Mutating a nanobody against an auto-transporter adhesin head GIN domain-containing protein

The starting design is a 116-residue nanobody that meets its target, an auto-transporter adhesin head GIN domain-containing protein, mainly through CDR2. Nothing here is measured; every structure and outcome is predicted.

Target sequence, possibly a single domain: MKIRIRGNSIRYRLDKADIATLEVQGKVEEETCIGAGALHFCIRARADIQQPAIRLEGTAVHLSIPAEQLQAWTGSNLTGFDAVITNPDGSVLKLLVEKDFKCLTERDEDESQAFDNPLNGHTC

Starting nanobody: EVQLVESGGGLVQPGRSLTLSCAASGFTSGINFVGWYRQAPGKQRELVAAIWNGMTYWADSVKGRFTISRDNAKNSIYLQMNSLRPEDTALYYCAAGRGIDDLAYWGQGTQVTVSS

Co-folded model of the target and the binder:
């Protein structure tokens, strides 16, 4: 899966293989080795929660989604979902989880500050 | 009894915006899903956007153009529709229930027509 972090915003993009893993194993993981350590990201289905939850444990980010709501999403035509988590200090974390489409050349992220694409509209 | 009444539909030009409203009354505990569906002539009804237990969902066809929101003080659910296209022409329904597979309540629908 692809992961983008910008300030208090995390975007997860799951390809077809990631979705299949999530449906079969109830979780999907990404690990990046950095020096002697690793950065770890996990999305996990949980049947014992009613709301999305996120936890930082050392260098591991654990996103938990209610199992019924996650299964409904993976089995649907819905492209993505978002959630908003309030941290203990009152700051807000924005979460966005999306299916990663092949040949997607347009971005729904804020591109107001991006440089113009010289190949405009024909990159797929 | 739970009642859902849509409003805000109409005829608009392509590229314009429209806000749909769904007035909800009689909500009891256990209503965790609220959503907007649409049905174009000759097509199956499709989920456009939803709020389910603090998670907000959207269909690919409306990504970045439509936003669902909820005002608990007014018992209202909104669909903000921006950059409207002719293919958005449909009868739009508000729906509510315990989850995406347990929708007990539907509105009558409000027509949206996007045409020059």
């Amino acid at each position: 899966m692809k992961i983008r972090i910008r300030g208090n915003s995390i975007r997860y993009r799951l390809d077809k293989a990631d979705i299949a893993t999530l449906e079969v194993q109830g979780k999907v993981e990404e690990e990046t080795c950095i020096g002697a350590g690793a950065l770890h990201f996990c999305i996990r289905a949980r049947a014992d929660i009613q709301q999305p939850a996120i936890r930082l444990e050392g260098t591991a980010v654990h996103l938990s989604i209610p199992a019924e709501q996650l299964q409904a999403w993976t089995g649907s035509n819905l492209t993505g979902f978002d959630a908003v988590i309030t941290n203990p200090d009152g700051s807000v974390l924005k979460l966005l989880v999306e299916k990663d489409f092949k040949c997607l050349t347009e971005r729904d992220e804020d591109e107001s500050q991006a440089f113009d694409n010289p190949l405009n509209g024909h990159t797929c | 009894e739970v009642q859902l009444v849509e409003s805000g539909g109409g005829l608009v030009q392509p590229g314009r915006s429209l806000t749909l409203s769904c007035a909800a009354s009689g909500f009891t505990s256990g209503i965790n899903f609220v959503g907007w569906y649409r049905q174009a002539p000759g097509k199956q009804r499709e989920l456009v956007a939803a709020i389910w237990n603090g998670m907000t969902y959207w269909a690919d066809s409306v990504k970045g153009r439509f936003t669902i929101s909820r005002d608990n003080a007014k018992n209202s659910i909104y669909l903000q529709m921006n950059s409207l296209r002719p293919e958005d022409t449909a009868l739009y329904y508000c729906a509510a229930g315990r989850g995406i597979d347990d929708l007990a309540y539907w509105g009558q629908g409000t027509q949206v027509t996007v045409s020059s």

Numbering runs sequentially along each chain, not by an antibody scheme. The binder's T56 and W58 pair their backbones with a target strand at T79, G80 and D82. Its M55 and Y57 rest against target F81, while W52 and N53 meet a target helix around Q69. Framework residues L47, D60 and K63 extend the interface. This design is the first template, the best so far, on which each trial builds.

Trial 1 is G54N/Y57R. After these mutations, the binder is predicted to hold the target far more loosely than the template does. G54 only grazes the target, but Y57 lies against target W73, L78 and F81. The variant has no reliable pose; arginine's charge plausibly suits that hydrophobic patch poorly.

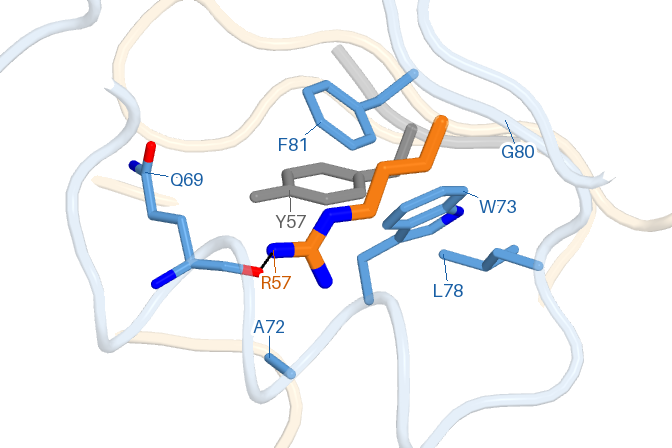
Y57R near target W73, L78 and F81, with the old side chain gray, the new one orange and target residues blue. Here and below, any dashes link polar atoms that lie close in one sampled model; the text follows the consensus of the predictions, so the two can differ.

Trial 2 is W52H/N53T. As a result, predicted affinity is lost. In the template, W52 covers target E68, Q69 and A72, and N53 hydrogen-bonds to Q69. The smaller histidine may cover less of that helix, though the new contacts are uncertain.

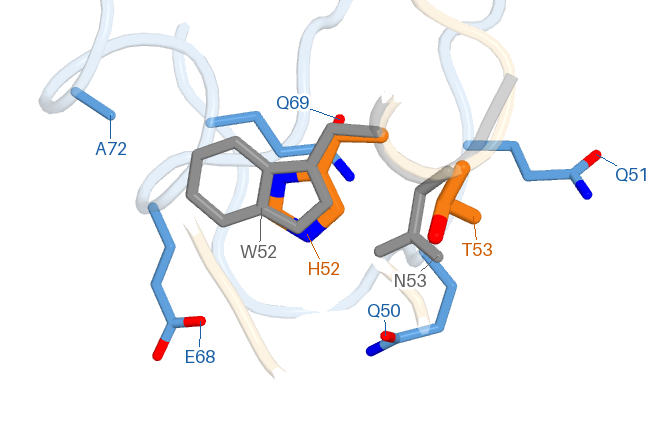
W52H/N53T beside target E68, Q69 and A72.

Once W58I/A59Q is introduced in trial 3, the nanobody is expected to bind far more weakly. W58 spreads across target G80, F81, D82, L96 and E98, whereas A59 makes little contact. No dependable pose emerges, perhaps because isoleucine cannot replace the broad indole ring.

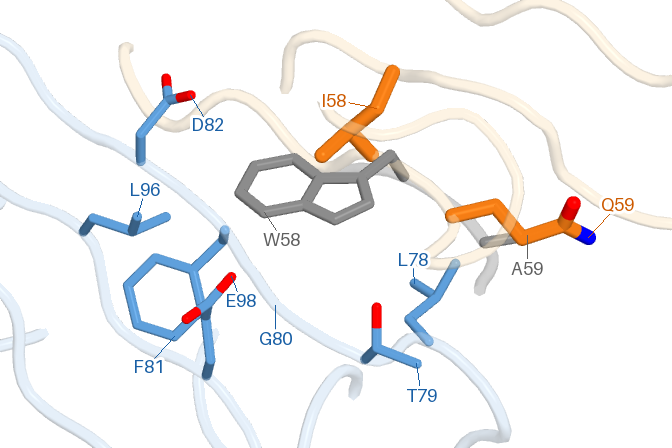
W58I/A59Q with target G80, F81, L96 and E98.

After Y57H/A59H in trial 4, the modelled hold is looser than the template's. Histidine keeps a ring at 57, but a smaller, more polar one, probably a poorer partner for target W73, L78 and F81. The pose is uncertain, and A59H may contribute.

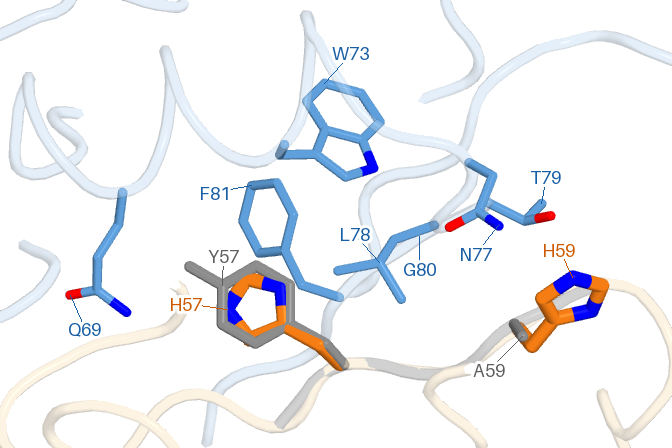
Y57H/A59H near target W73, N77, L78 and F81.

As a result of W52V/N53G in trial 5, much predicted affinity is lost. The mutations remove both the ring lying on the target helix and the amide bonding to its Q69. That may leave the loop unanchored; the variant cannot be placed reliably.

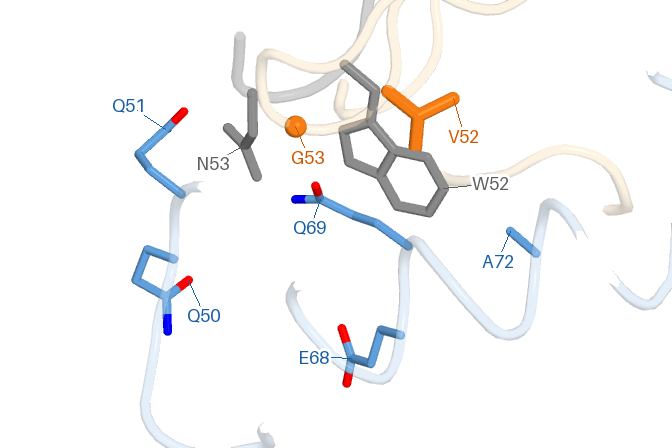
W52V/N53G beside target E68, Q69 and A72.

Once trial 6 introduces T56N/Y57D/I100G, the design becomes a far weaker binder in the prediction. T56 bonds through its backbone and I100 only brushes the target, so suspicion falls on the charged aspartate facing target L78 and F81. No trustworthy pose confirms this.

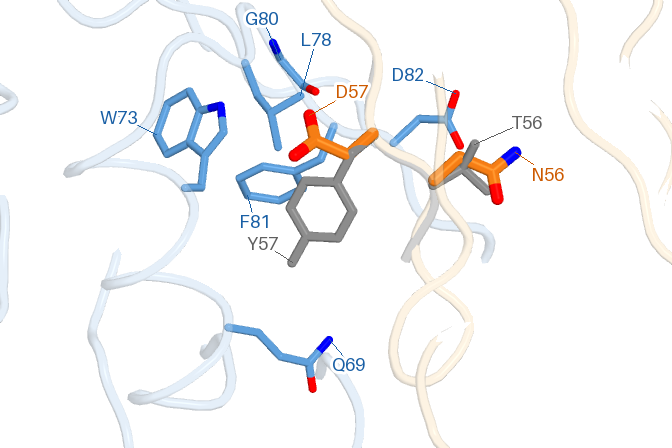
T56N/Y57D laid onto the template's pose, near target W73, L78, F81 and D82.

Trial 7 is W52Q/Y57F. Afterward, the binder is expected to hold on more loosely than the template. F57 keeps tyrosine's partners, but Q52 retains only target Q69, losing E68, A72 and the backbone hydrogen bond. Binder I100 now reaches target A72, apparently without making up the difference.

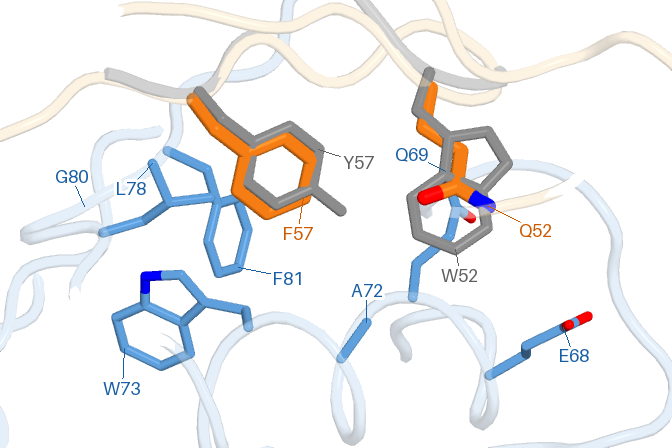
W52Q/Y57F with target Q69, A72, W73 and F81.

Trial 8 is W52Q/T56H, and computed affinity falls as a result. H56 preserves the backbone bond to target D82, Q52 again touches only target Q69, and I100 again meets target A72. The repeated loss of helix coverage points toward W52Q, although it is not tested alone.

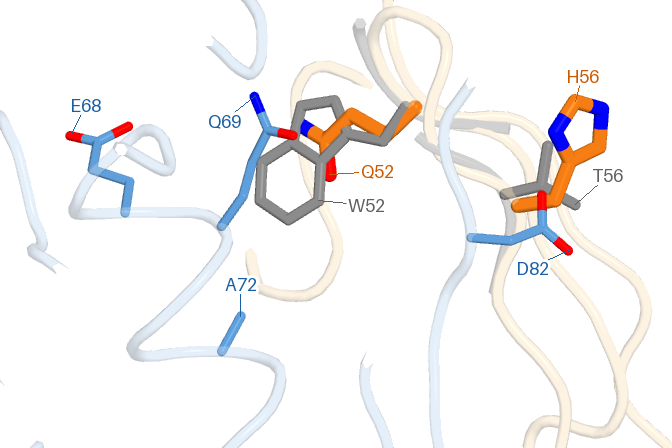
W52Q/T56H with target E68, Q69, A72 and D82.

Once T56H/Y57M is introduced in trial 9, the nanobody is predicted to bind more tightly. H56 keeps the backbone bond to target D82, and M57 stays against target L78 and F81 while giving up W73. Flexible, nonpolar methionine may fit more comfortably, but the contacts do not explain the gain. This design becomes the template.

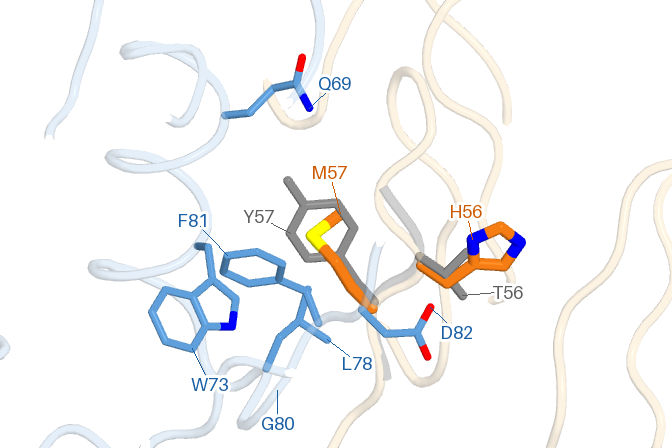
T56H/Y57M near target W73, L78, F81 and D82.

After W52Q/G54A/M57D in trial 10, the predicted hold is far looser than the new template's. No reliable pose remains. Losing the ring on the target helix and placing a carboxylate by target L78 and F81 are both plausible costs; the effect of G54A cannot be separated.

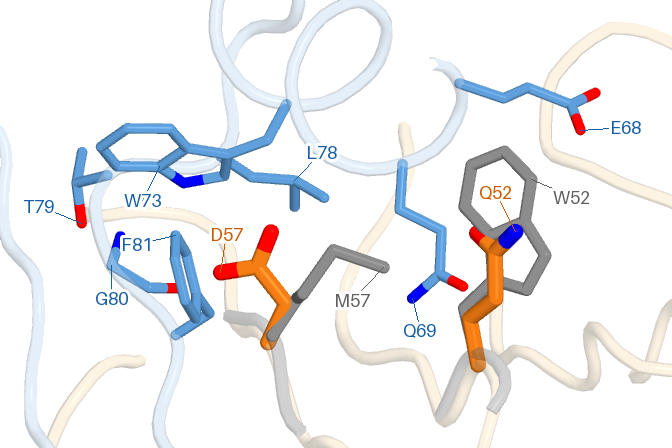
W52Q/M57D laid onto the template's pose, near target E68, Q69, L78 and F81.

As a result of N53H/M57I in trial 11, modelled affinity drops sharply. The template's N53 bonds to target Q69, and its M57 contacts target L78 and F81. Histidine may disrupt the bond, or branched isoleucine may fit badly despite being hydrophobic. The uncertain pose leaves this open.

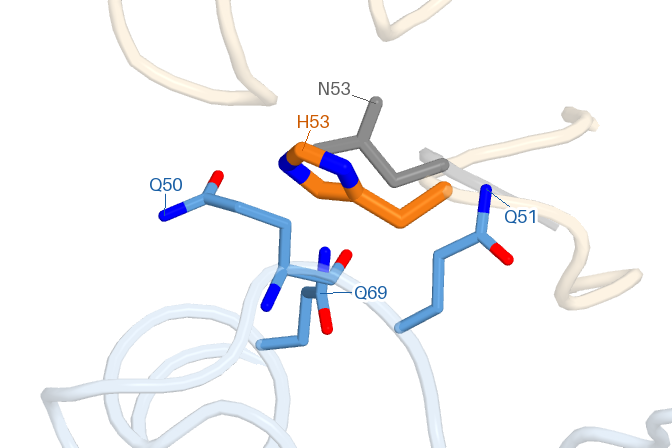
N53H beside target Q50, Q51 and Q69.

Once trial 12 introduces G54S/H56T, predicted binding is neither appreciably tighter nor weaker. S54 gains contact with target Q51 and T56 keeps the backbone pairing, but W52 loses its backbone bond to target Q69. These changes may offset each other, and histidine seems dispensable at 56. The template stays.

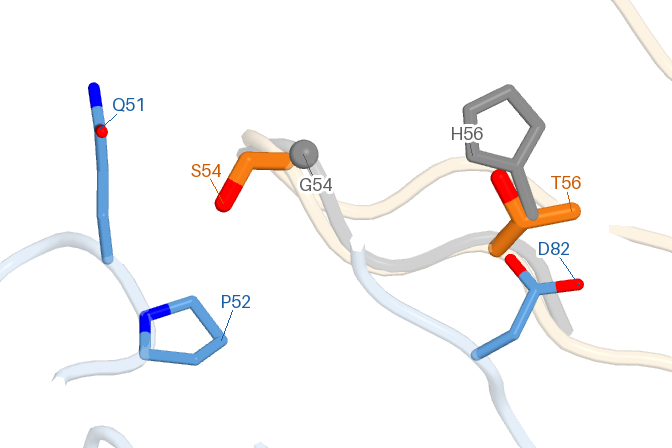
G54S/H56T with target Q51, P52 and D82.

After W52I/I100L in trial 13, the binder is computed to hold on far more loosely than the template. Both original residues touch target A72, and W52 also covers target E68 and Q69. The new contacts are unresolved, but the result matches the other replacements of W52.

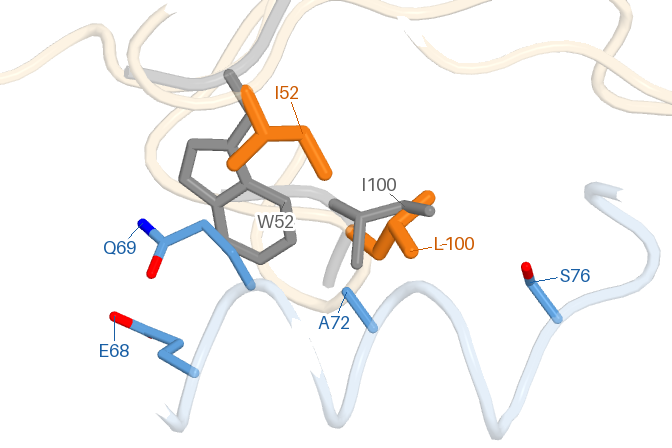
W52I/I100L near target E68, Q69, A72 and S76.

Trial 14 is W52Q/H56N/W58F, and much predicted affinity is lost as a result. Both interface tryptophans give way to smaller residues, probably reducing coverage of the target's helix and strands together. Without a dependable pose, the loss cannot be apportioned.

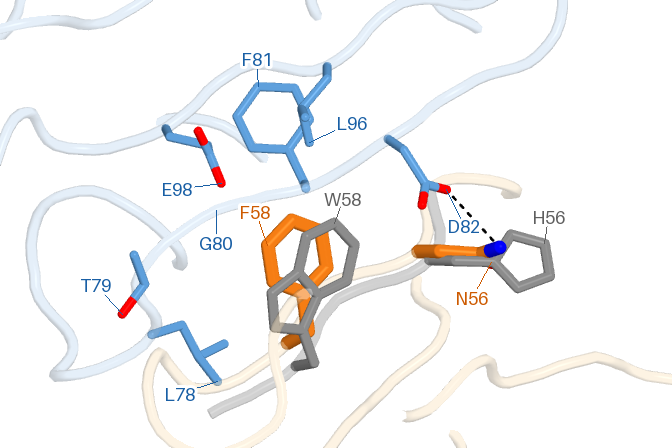
H56N/W58F with target G80, F81, D82 and L96.

Once H56N/A59V is introduced in trial 15, the design is expected to be a weaker binder. Yet N56 adds a hydrogen bond to target D82, and V59 presses against target N77 and L78, which alanine only skims. The contacts do not explain the decline: added contact need not mean better predicted binding.

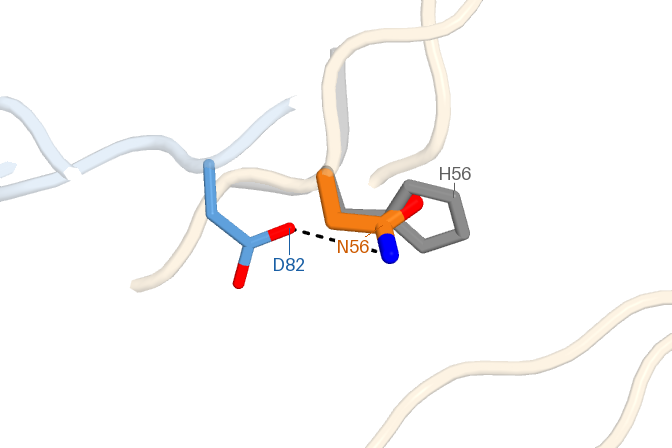
H56N beside target D82.

After N53D/W58F/A59F in trial 16, the modelled hold is far looser than the template's. The mutations put a charge near target Q69, shrink the ring over target F81 and L96, and add bulk near target N77. Any could be costly, and the pose is unreliable.

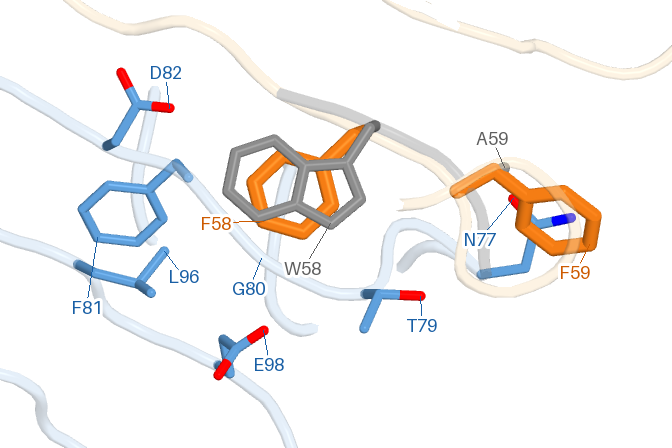
W58F/A59F near target N77, T79, F81 and L96.

As a result of S29F/G54N in trial 17, predicted affinity is gained. N54 settles against target Q51, and neighbouring N53 gains a hydrogen bond to the backbone of target Q50. Binder position 29 has no steady contact before or after, so G54N is the likelier contributor, though it is not isolated. Its presence here also points toward Y57R as the problem in trial 1. Both mutations enter the template.

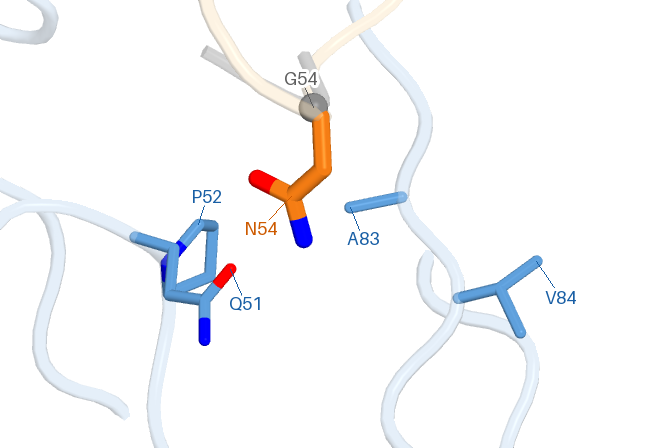
G54N with target Q51, P52, A83 and V84.

Once V34T/G99S/I100L is introduced in trial 18, the nanobody becomes a tighter binder in the prediction. L100 rests on target A72, which I100 only brushes in the template, and S99 comes just within reach of target E68. T34 makes no steady contact, while N54 gains a hydrogen bond to target Q51. A closer fit at the helix may help, but no single mutation can be credited. All three carry forward.

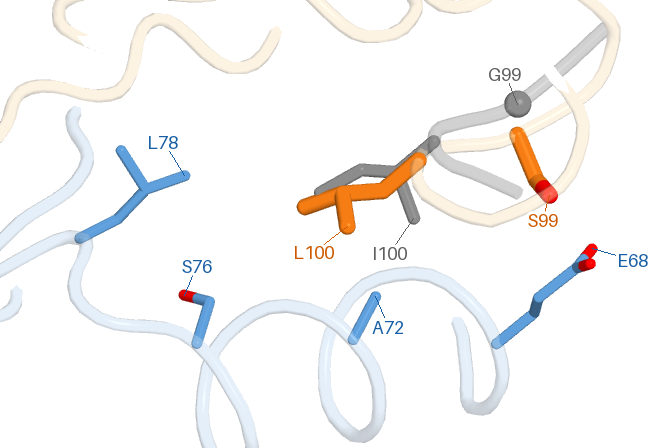
G99S/I100L near target E68, A72, S76 and L78.

The best design overall is that of trial 18, carrying S29F/V34T/G54N/T56H/Y57M/G99S/I100L. It is predicted to bind far better than the start, with a confidently modelled interface.

Final sequence: EVQLVESGGGLVQPGRSLTLSCAASGFTFGINFTGWYRQAPGKQRELVAAIWNNMHMWADSVKGRFTISRDNAKNSIYLQMNSLRPEDTALYYCAAGRSLDDLAYWGQGTQVTVSS

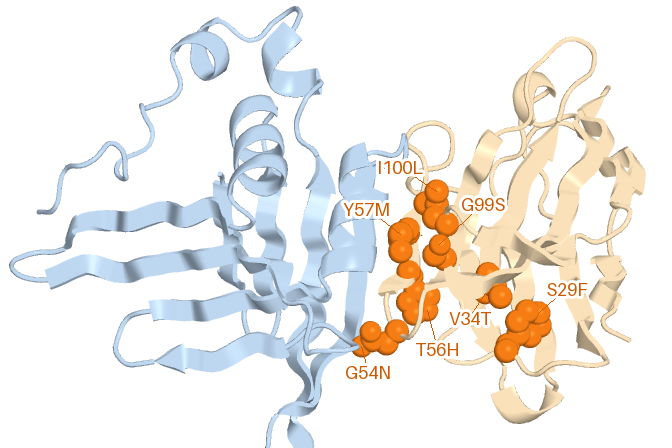
The final complex, with the target pale blue, the binder pale orange and side chains that differ from the start as orange spheres.

For this target, the predictions favor a CDR2 whose backbone at 56 and 58 pairs with the target strand from T79 to D82. They favor tryptophan at 52 on the target helix and at 58 across the strands; every variant replacing either fares worse, though always with other mutations present. Methionines at 55 and 57 suit the hydrophobic surface around target F81, with binder L47 on target L78. Histidine or threonine serves at 56.

Around that core, the predictions favor asparagines at 53 and 54, hydrogen-bonding to target Q50 and Q51, and leucine at 100 against target A72. In the final model, binder K63 and R98 also form salt bridges with target E98 and E68, respectively. With the caution that these mutations come in combinations, the predictions argue against smaller residues at 52 or 58, charged or strongly polar residues at 57, replacing N53, and enlarging A59.